# Mutating a helical minibinder against a bacterial CBS domain-containing protein

The starting design is a 63-residue minibinder with two helices, a connecting loop and a tail. Modelling does not place it on its target, a bacterial CBS domain-containing protein, with any confidence. All structures and changes in binding described here are computed predictions, and none has been checked by experiment.

Target sequence: MSVQHILAEKGGDVVTIAPDRTLAEAAHLLAERRIGAVIVSEGSRAVAGILSERDIVRALARGGAAALDHPVSRHMTAEVVTCTPDIVIVEVMELMTRGKFRHVPVVQGGRLIGIVSIGDIVKRRLAEVETEQQALREYITS

Starting design: MKSYREEFQELEEKLDDAYEDFLKSGMKSKEAYEKFQEASVKALEKLAEMLENGDFSDFDDEQ

The two are predicted to dock like this:
Amino acid sequence: MSVQHILAEKGGDVVTIAPDRTLAEAAHLLAERRIGAVIVSEGSRAVAGILSERDIVRALARGGAAALDHPVSRHMTAEVVTCTPDIVIVEVMELMTRGKFRHVPVVQGGRLIGIVSIGDIVKRRLAEVETEQQALREYITS
Amino acid sequence: MKSYREEFQELEEKLDDAYEDFLKSGMKSKEAYEKFQEASVKALEKLAEMLENGDFSDFDDEQ
Repeated sequence: MSVQHILAEKGGDVVTIAPDRTLAEAAHLLAERRIGAVIVSEGSRAVAGILSERDIVRALARGGAAALDHPVSRHMTAEVVTCTPDIVIVEVMELMTRGKFRHVPVVQGGRLIGIVSIGDIVKRRLAEVETEQQALREYITS
Repeated sequence: MKSYREEFQELEEKLDDAYEDFLKSGMKSKEAYEKFQEASVKALEKLAEMLENGDFSDFDDEQ
């Protein structure tokens, strides 16, 4: 099963934020959409970085409330590991485990088309296993 | 009394610890994933609360 199937099920909208927006704006966006990360994009569909709730929490832990006025670009991860929609779920799980990534942008032809979270992967895995055996024991949702 | 800095330091640590535990389970422990998910929700709720309550106003007591 590939990442393309996950994107089709969760919907095609990709949540992005411009790098010059503030961490406060990012925090509101994450909370409103109930997501753990946003893609940072300069409007060209190129991935400039990724900003997660963990990045915001870390910024507050180190810099206090003043960090919320900082631009997203200051706290984002700029060297983002991406994947293509053809990648199989097991390979994405390996990427996330090795790099301790919680989110991976999906890019096709240089264009951002989605994002996959650890929760998305686990939800798919649980659905597959649940069909083949009794109740799922390791129940993980996002 | 915990300062906001201390609260966010604790949230960061709990998020990291819960995710590490989940990864060590091979992504199979429902309990470990639920702890990570709970930590993530708490972090987002705390952020939203601070933003709504104006705790970051430039004129707070500089906590």

Each step mutates the best design so far, called the incumbent, and is judged against it.

Step 1. L51I, in the binder's second helix, is computed to be unfavorable. Isoleucine branches next to the backbone and generally suits a helix less well than leucine, which may be the cost. Neither version has a reliable placement on the target, so contacts cannot settle the matter. The starting design remains the incumbent.

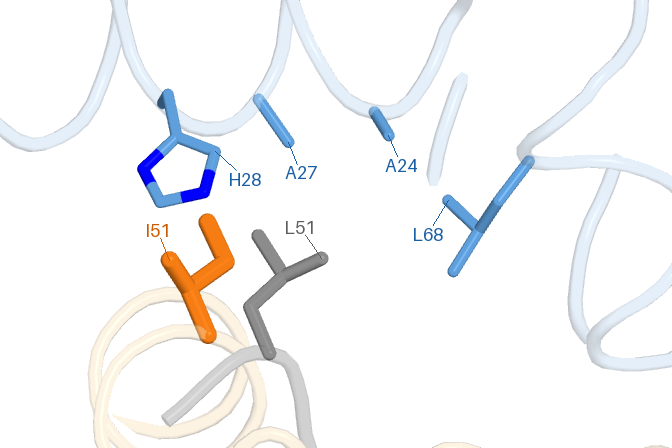
L51I is shown near target Ala24, Ala27, His28 and Leu68, with the old side chain in gray, the new one in orange and the target's residues in blue. In every panel, a dashed line is a polar contact in that particular model; only those that persist from model to model count as bonds in the text.

Step 2. E49A, also in the second helix, is computed to be favorable and is carried forward. The binder now takes up a defined position, although its Ala49 makes no lasting contact with the target. The benefit is probably indirect: alanine favors helix formation, and it removes one charge from a very acidic binder.

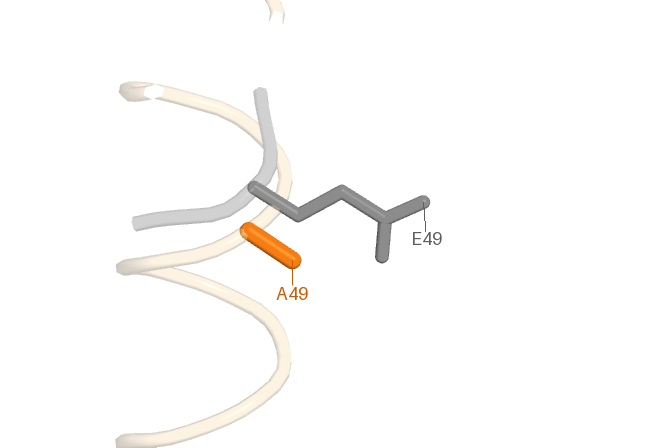
E49A is shown with no target residue close enough to draw.

Step 3. Y19F removes a hydroxyl from the first helix, a change computed to be favorable. Binder Tyr19 lies against target Lys100, Phe101, Arg102 and Ile118 and hydrogen-bonds to the Phe101 backbone. Phe19 gives up Phe101 but keeps the other three. Elsewhere, binder Leu15 meets target Arg54, and binder Leu47 leaves target Ala27. The ring's fit among these largely hydrocarbon side chains seems to matter more than the hydrogen bond. Phe19 is kept.

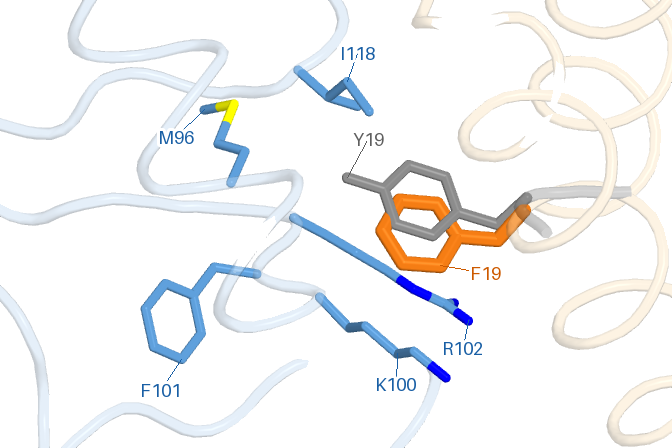
Y19F is shown among target Met96, Lys100, Phe101, Arg102 and Ile118.

Step 4. Y33F, E45D and L47I in the second helix, with F56Y in the tail, are together computed to be favorable, and all four join the incumbent. Binder Ile47 keeps leucine's contact with target Ile56 and also reaches Ala27. The binder's ring at 33 still covers target Gly119 and Val122, its ring at 56 still meets target Ala65 and Leu68, and position 45 has no regular partner. Binder Glu12 gains a salt bridge to target Arg54, and binder Leu44 settles against target Leu30. Closer seating of the helices may explain the gain, but no single mutation can be credited.

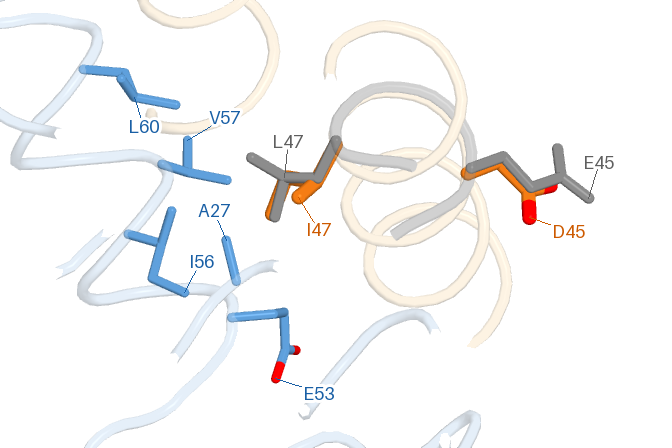
L47I and E45D are shown with target Ala27, Glu53, Ile56, Val57 and Leu60.

Step 5. The combination of R5F, E12W and the reversal I47L is computed to be strongly unfavorable. In the incumbent's first helix, Arg5 hydrogen-bonds to the backbone of target Ala61 and Arg62, and Glu12 pairs with target Arg54 and Arg58. Phenylalanine cannot make those hydrogen bonds, and tryptophan puts bulk where a negative charge was. Either could explain why the variant has no dependable placement, and the reversal may contribute. All three are dropped.

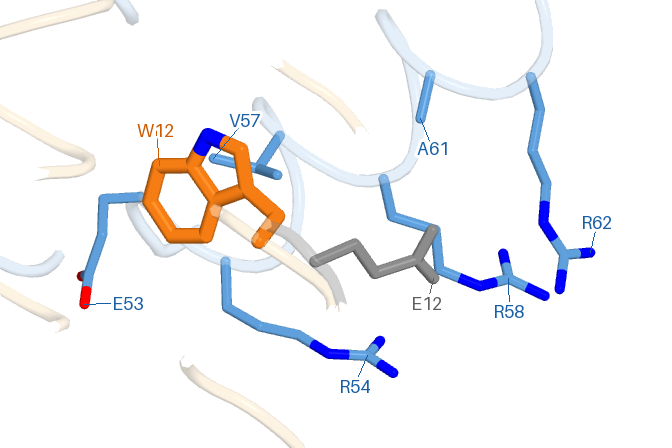
E12W, with the variant laid onto the earlier design's pose, is shown near target Arg54, Val57, Arg58 and Arg62.

Step 6. L23P, late in the first helix, is computed to be strongly unfavorable and is discarded. Binder Leu23 rests on target Thr97 and Lys100, whereas the proline variant cannot be positioned with confidence. Proline lacks the backbone NH that a helix needs, so it probably distorts this turn as well as removing leucine's packing surface.

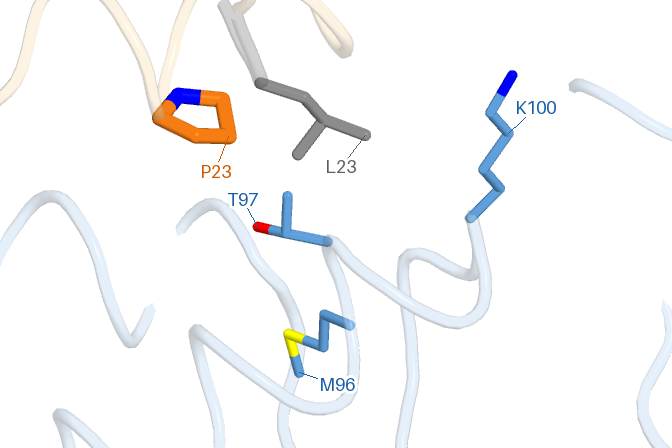
L23P is shown beside target Met96, Thr97 and Lys100.

Step 7. Q9M, D16Q, F19Q and F36Y are computed to be unfavorable by a wide margin, so the incumbent stands. Binder Asp16 forms salt bridges with target Arg54 and Arg102, while Gln16 only grazes Arg54. Binder Gln19 hydrogen-bonds to both arginines but abandons target Lys100 and Ile118. Binder Met9 loses a hydrogen bond to the target's Ala61 backbone, and binder Tyr36 adds one to Arg102. The salt bridges from binder Glu12 to target Arg54 and from binder Glu20 to target Lys100 also go. The new hydrogen bonds apparently cannot repay the lost charge pairing and ring packing.

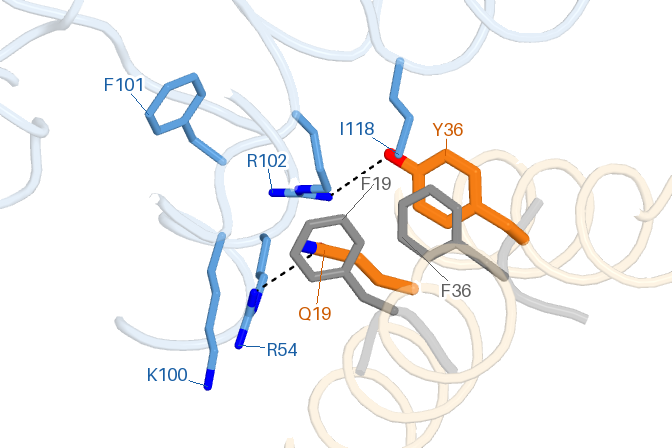
F19Q and F36Y are shown with target Arg54, Lys100, Phe101, Arg102 and Ile118.

Step 8. E20K reverses a charge on the first helix and is computed to be neutral. Binder Glu20 pairs with target Lys100, while Lys20 finds no stable partner. This salt bridge seems to be worth little, as is common when water competes for both charges. The incumbent keeps Glu20.

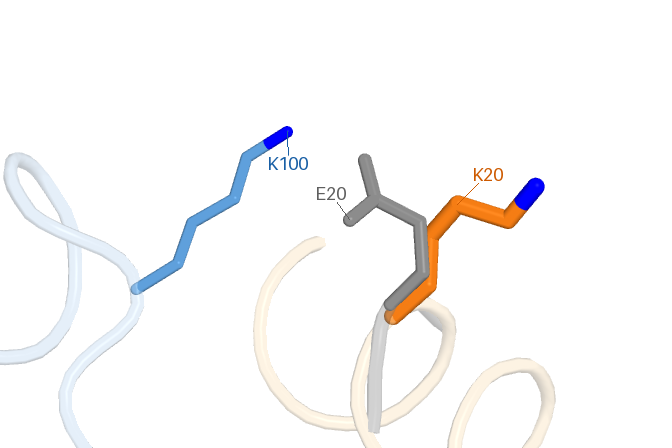
E20K is shown next to target Lys100.

Step 9. For F8M, early in the first helix, the computed effect is strongly unfavorable. Both side chains touch target Val57, Leu60 and Ala61, and binder Leu51 even gains a contact with target Ala24, so the contacts alone do not explain the loss. A broad, rigid ring may cover this hydrophobic patch better than flexible methionine does. Phe8 stays.

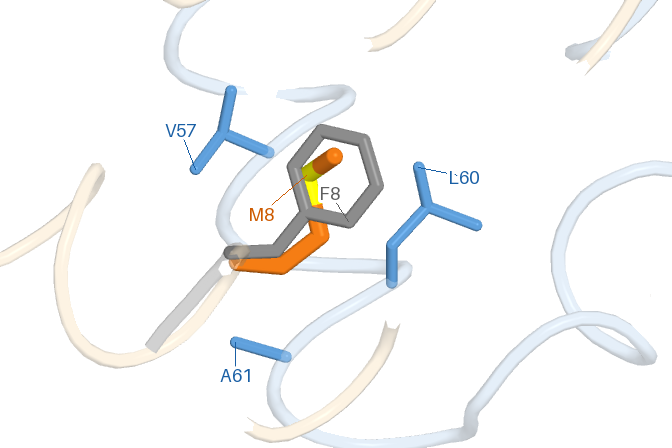
F8M is shown against target Val57, Leu60 and Ala61.

Step 10. R5K, E20D and K46L together are computed to be neutral and are not adopted. Binder Lys5 still touches target Ala61 but lacks arginine's hydrogen bonds to the target backbone. Binder Asp20 preserves the salt bridge to target Lys100, and binder position 46 has no lasting contact in either form. A flat result like this can mean either that each mutation is harmless or that their effects cancel.

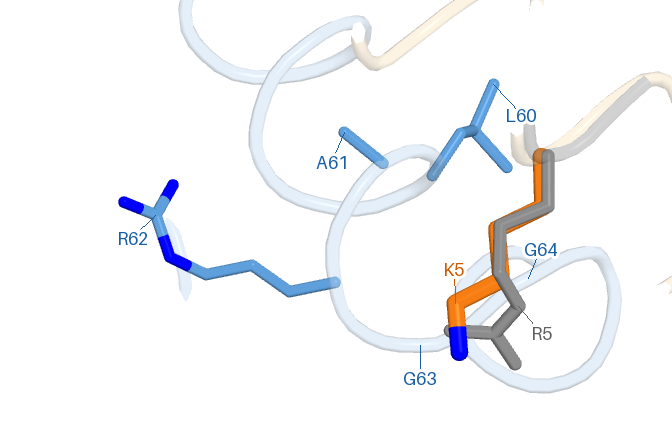
R5K is shown near the target stretch from Leu60 to Gly64.

Step 11. K46L alone, in the second helix, is computed to be favorable and enters the incumbent. Neither side chain holds a contact with the target, and binder Glu12 loses its bridge to target Arg54, so the interface offers no explanation. Leucine may stabilize the binder's own fold. The comparison with step 10 suggests that R5K and E20D together offset this gain, plausibly through the loss of Arg5's hydrogen bonds.

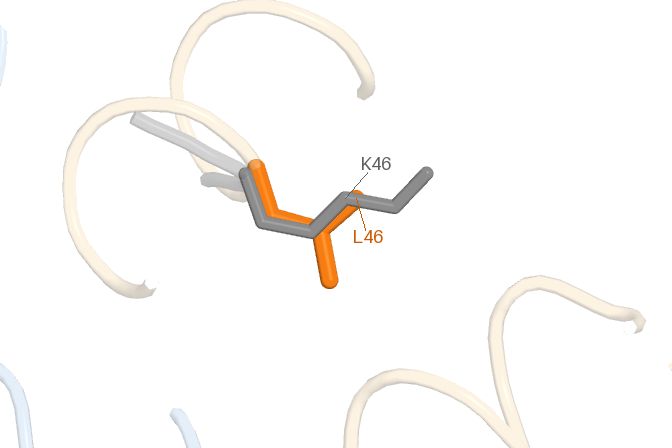
K46L is shown without target residues, as none lies close enough.

Step 12. E12Y, D16G and F19Y, all in the first helix, are computed to be unfavorable and are set aside. Binder Tyr12 lies along target Arg54 and Arg58, with a backbone hydrogen bond to Arg54, but forfeits Glu12's salt bridges to Arg58 and Arg62. Binder Gly16 scarcely reaches target Arg54 and Arg102, the partners of Asp16. Binder Tyr19 recovers its hydrogen bond to the target's Phe101 backbone, while binder Gln9 loses its own to target Ala61. Likely costs are the removal of two acids facing arginines, a glycine within a helix, and the undoing of step 3.

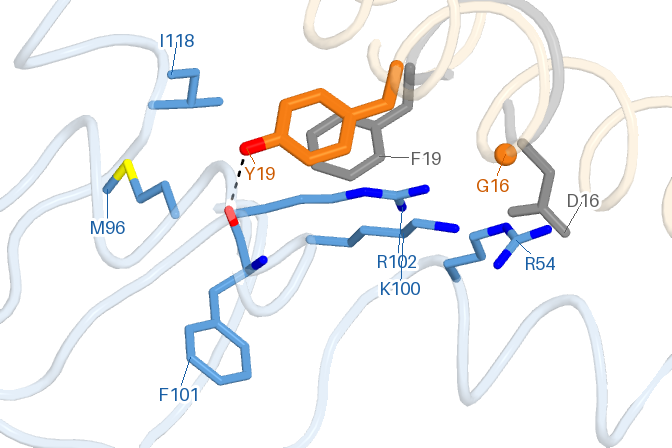
F19Y and D16G are shown with target Arg54, Lys100, Phe101, Arg102 and Ile118.

Step 13. F33R, near the start of the second helix, is computed to make little difference. Binder Arg33 keeps the contact with target Val122 but not with Gly119. Target Glu53 loses a hydrogen bond from binder Ser40 and gains a contact with binder Ile47. Arginine's hydrocarbon stem may substitute adequately for the ring here. Phe33 is retained.

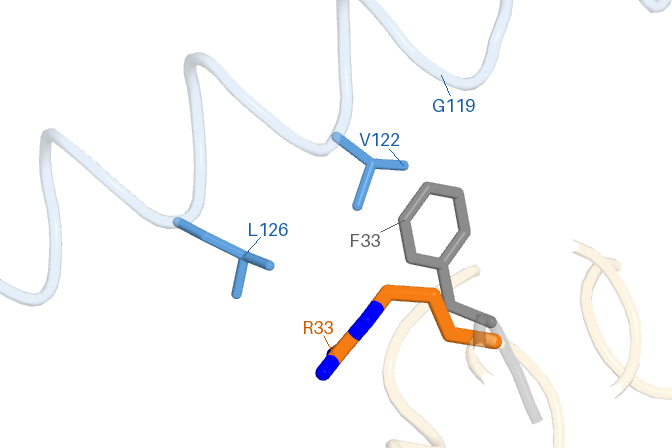
F33R is shown beside target Gly119, Val122 and Leu126.

Step 14. R5E, L15D, M27W and Y56V are computed to be unfavorable as a set, and none is kept. Binder Leu15 lies on target Arg54 and Val57; Asp15 pairs with Arg54 and Arg102, but leaves Val57 and approaches the like charge of target Glu53. Binder Asp16 meanwhile loses its bridge to Arg102. Binder Glu5 bonds to the target backbone at Gly64 instead of Ala61 and Arg62, and the small binder Val56 loses hold of target Ala65 and Leu68. In the connecting loop, binder Trp27 extends methionine's reach to target Ile121 and Val122 and hydrogen-bonds to Thr97. Any benefit there appears to be outweighed.

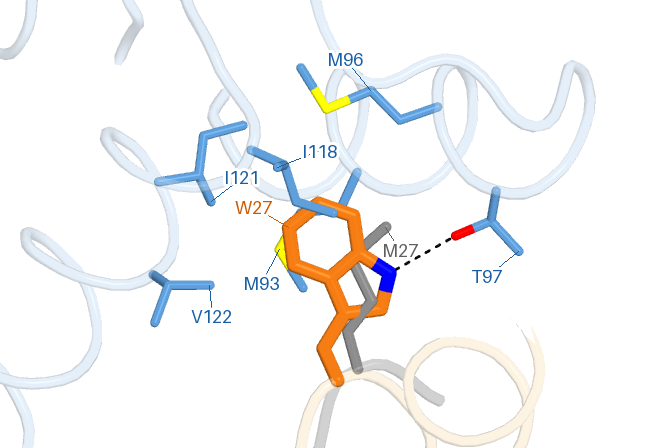
M27W is shown among target Met93, Met96, Thr97, Ile118, Ile121 and Val122.

Step 15. With E20Y, A43K, L44F and L51H, the computed result is strongly unfavorable, and the incumbent is unchanged. The variant has no trustworthy placement. In the incumbent's second helix, Ala43 just brushes target Glu53 and Val57, Leu44 fits against target Leu30 and Glu53, and Leu51 meets target Ala27 and His28. Larger or more polar side chains probably disrupt this face. Step 8 makes the loss of binder Glu20's salt bridge a less likely cause.

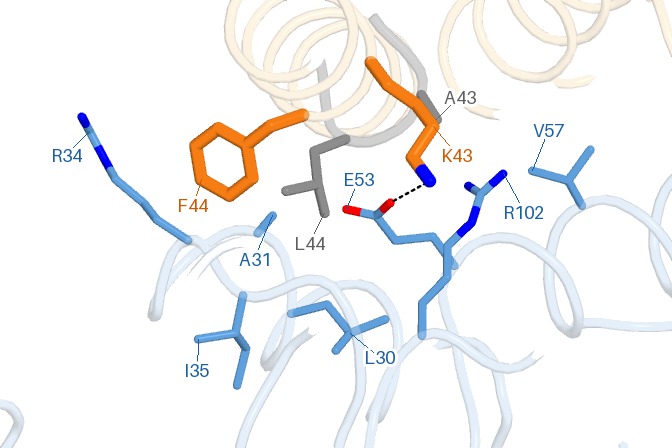
L44F and A43K are shown with target Leu30, Ala31, Arg34, Glu53 and Val57.

Step 16. E7R, F36L and S40E are computed to be favorable, and all three are carried forward. Binder Glu40 trades serine's hydrogen bond to target Glu53 for a salt bridge to target Arg102, despite sitting close to Glu53's negative charge. Binder Leu36 keeps the contact with Arg102 but releases target Ile118. Binder Asp16 gives up Arg102, binder Phe19 gains target Phe101, and binder position 7 has no regular partner before or after. The smaller residue at 36 may let Arg102 pair well with Glu40, though the mutations are not tested separately.

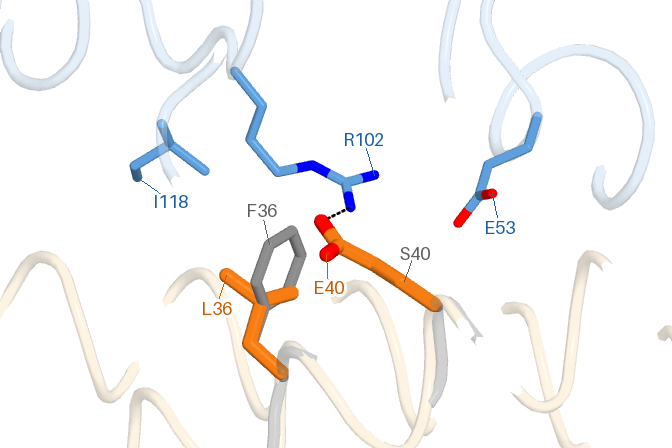
S40E and F36L are shown with target Glu53, Arg102 and Ile118.

Step 17. R5E, F8L, L36K and Y56Q together are computed to be strongly unfavorable and are rejected. No reliable placement remains, so the explanation must be inferred from the incumbent. The binder loses Arg5's hydrogen-bond donors, the Phe8 ring over target Val57, Leu60 and Ala61, and the Tyr56 ring on target Ala65 and Leu68. Binder Lys36 would also bring a positive charge next to target Arg102.

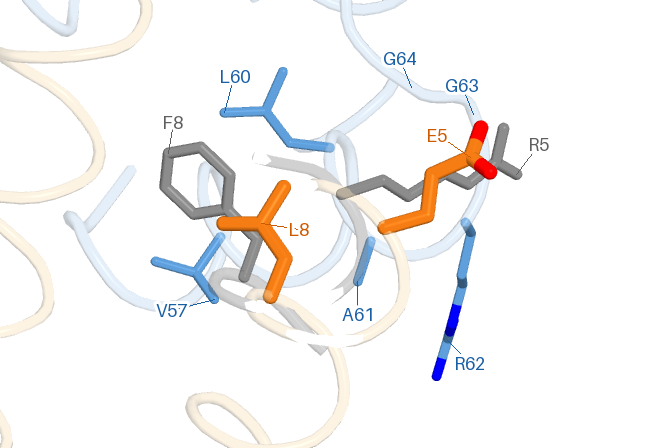
F8L and R5E are shown near target Val57 and the stretch from Leu60 to Gly64.

Step 18. A48Q, in the second helix, is computed to be neutral. Binder Ala48 hardly reaches target Ala31, whereas Gln48 rests against it and hydrogen-bonds to target Arg34. The cost of ordering a flexible polar side chain and stripping its water may cancel these added contacts. Ala48 stays.

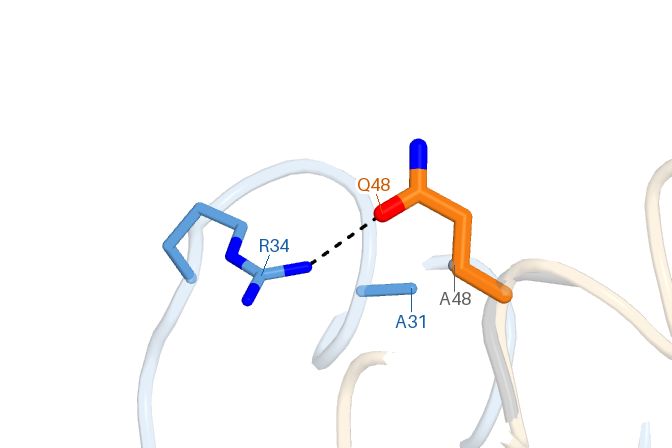
A48Q is shown beside target Ala31 and Arg34.

The best design overall is the one from step 16, carrying E7R, Y19F, Y33F, F36L, S40E, E45D, K46L, L47I, E49A and F56Y. It is computed to be far more favorable than the starting design, and its interface is predicted with confidence.

Final design: MKSYRERFQELEEKLDDAFEDFLKSGMKSKEAFEKLQEAEVKALDLIAAMLENGDYSDFDDEQ

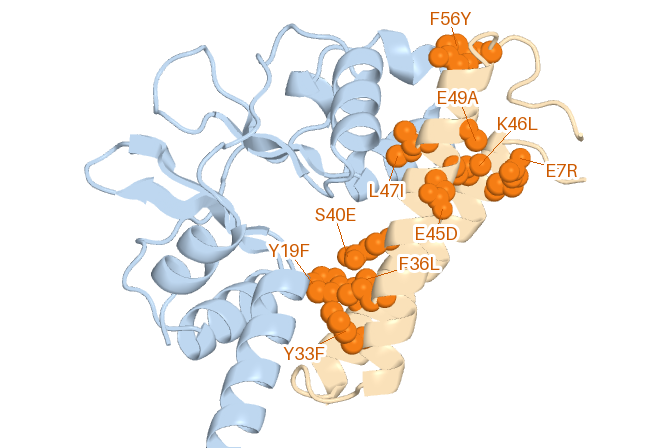
The final complex is shown with the target in pale blue, the binder in pale orange and the side chains that differ from the start as orange spheres.

The predictions favor a binder that covers two hydrophobic regions of this target and places acids against the arginines around them. In the first region, binder Phe8 covers target Val57, Leu60 and Ala61, and even methionine is a poor replacement for its ring. The binder's Leu15, Leu44, Ile47, Met50 and Leu51, with Tyr56 and Phe59 in the tail, extend that nonpolar cover over target Ala27, Leu30, Ile56, Val57, Ala65 and Leu68. In the second region, around target Thr97, Lys100, Ile118 and Val122, the models prefer phenylalanine to tyrosine at binder position 19, supported by Phe22, Leu23 and Met27. Binder position 33 is more permissive and accepts arginine.

Among polar contacts, the favored arrangement pairs binder Glu12 with target Arg58 and Arg62, and likewise Asp16 with Arg54, Glu40 with Arg102, and Asp45 with Arg34. Binder Arg5 and Gln9 donate hydrogen bonds to the target backbone around Ala61, while binder Glu20's salt bridge appears dispensable. Away from the interface, alanine at 49 and leucine at 46 each improve the predicted result.

The predictions argue against proline in the first helix and isoleucine at 51. With less certainty, because those mutations come in groups, they also argue against removing the acids at 12 and 16, making the nonpolar contacts polar, and crowding positions 43 and 44. An extra hydrogen bond or contact does not by itself promise better predicted binding.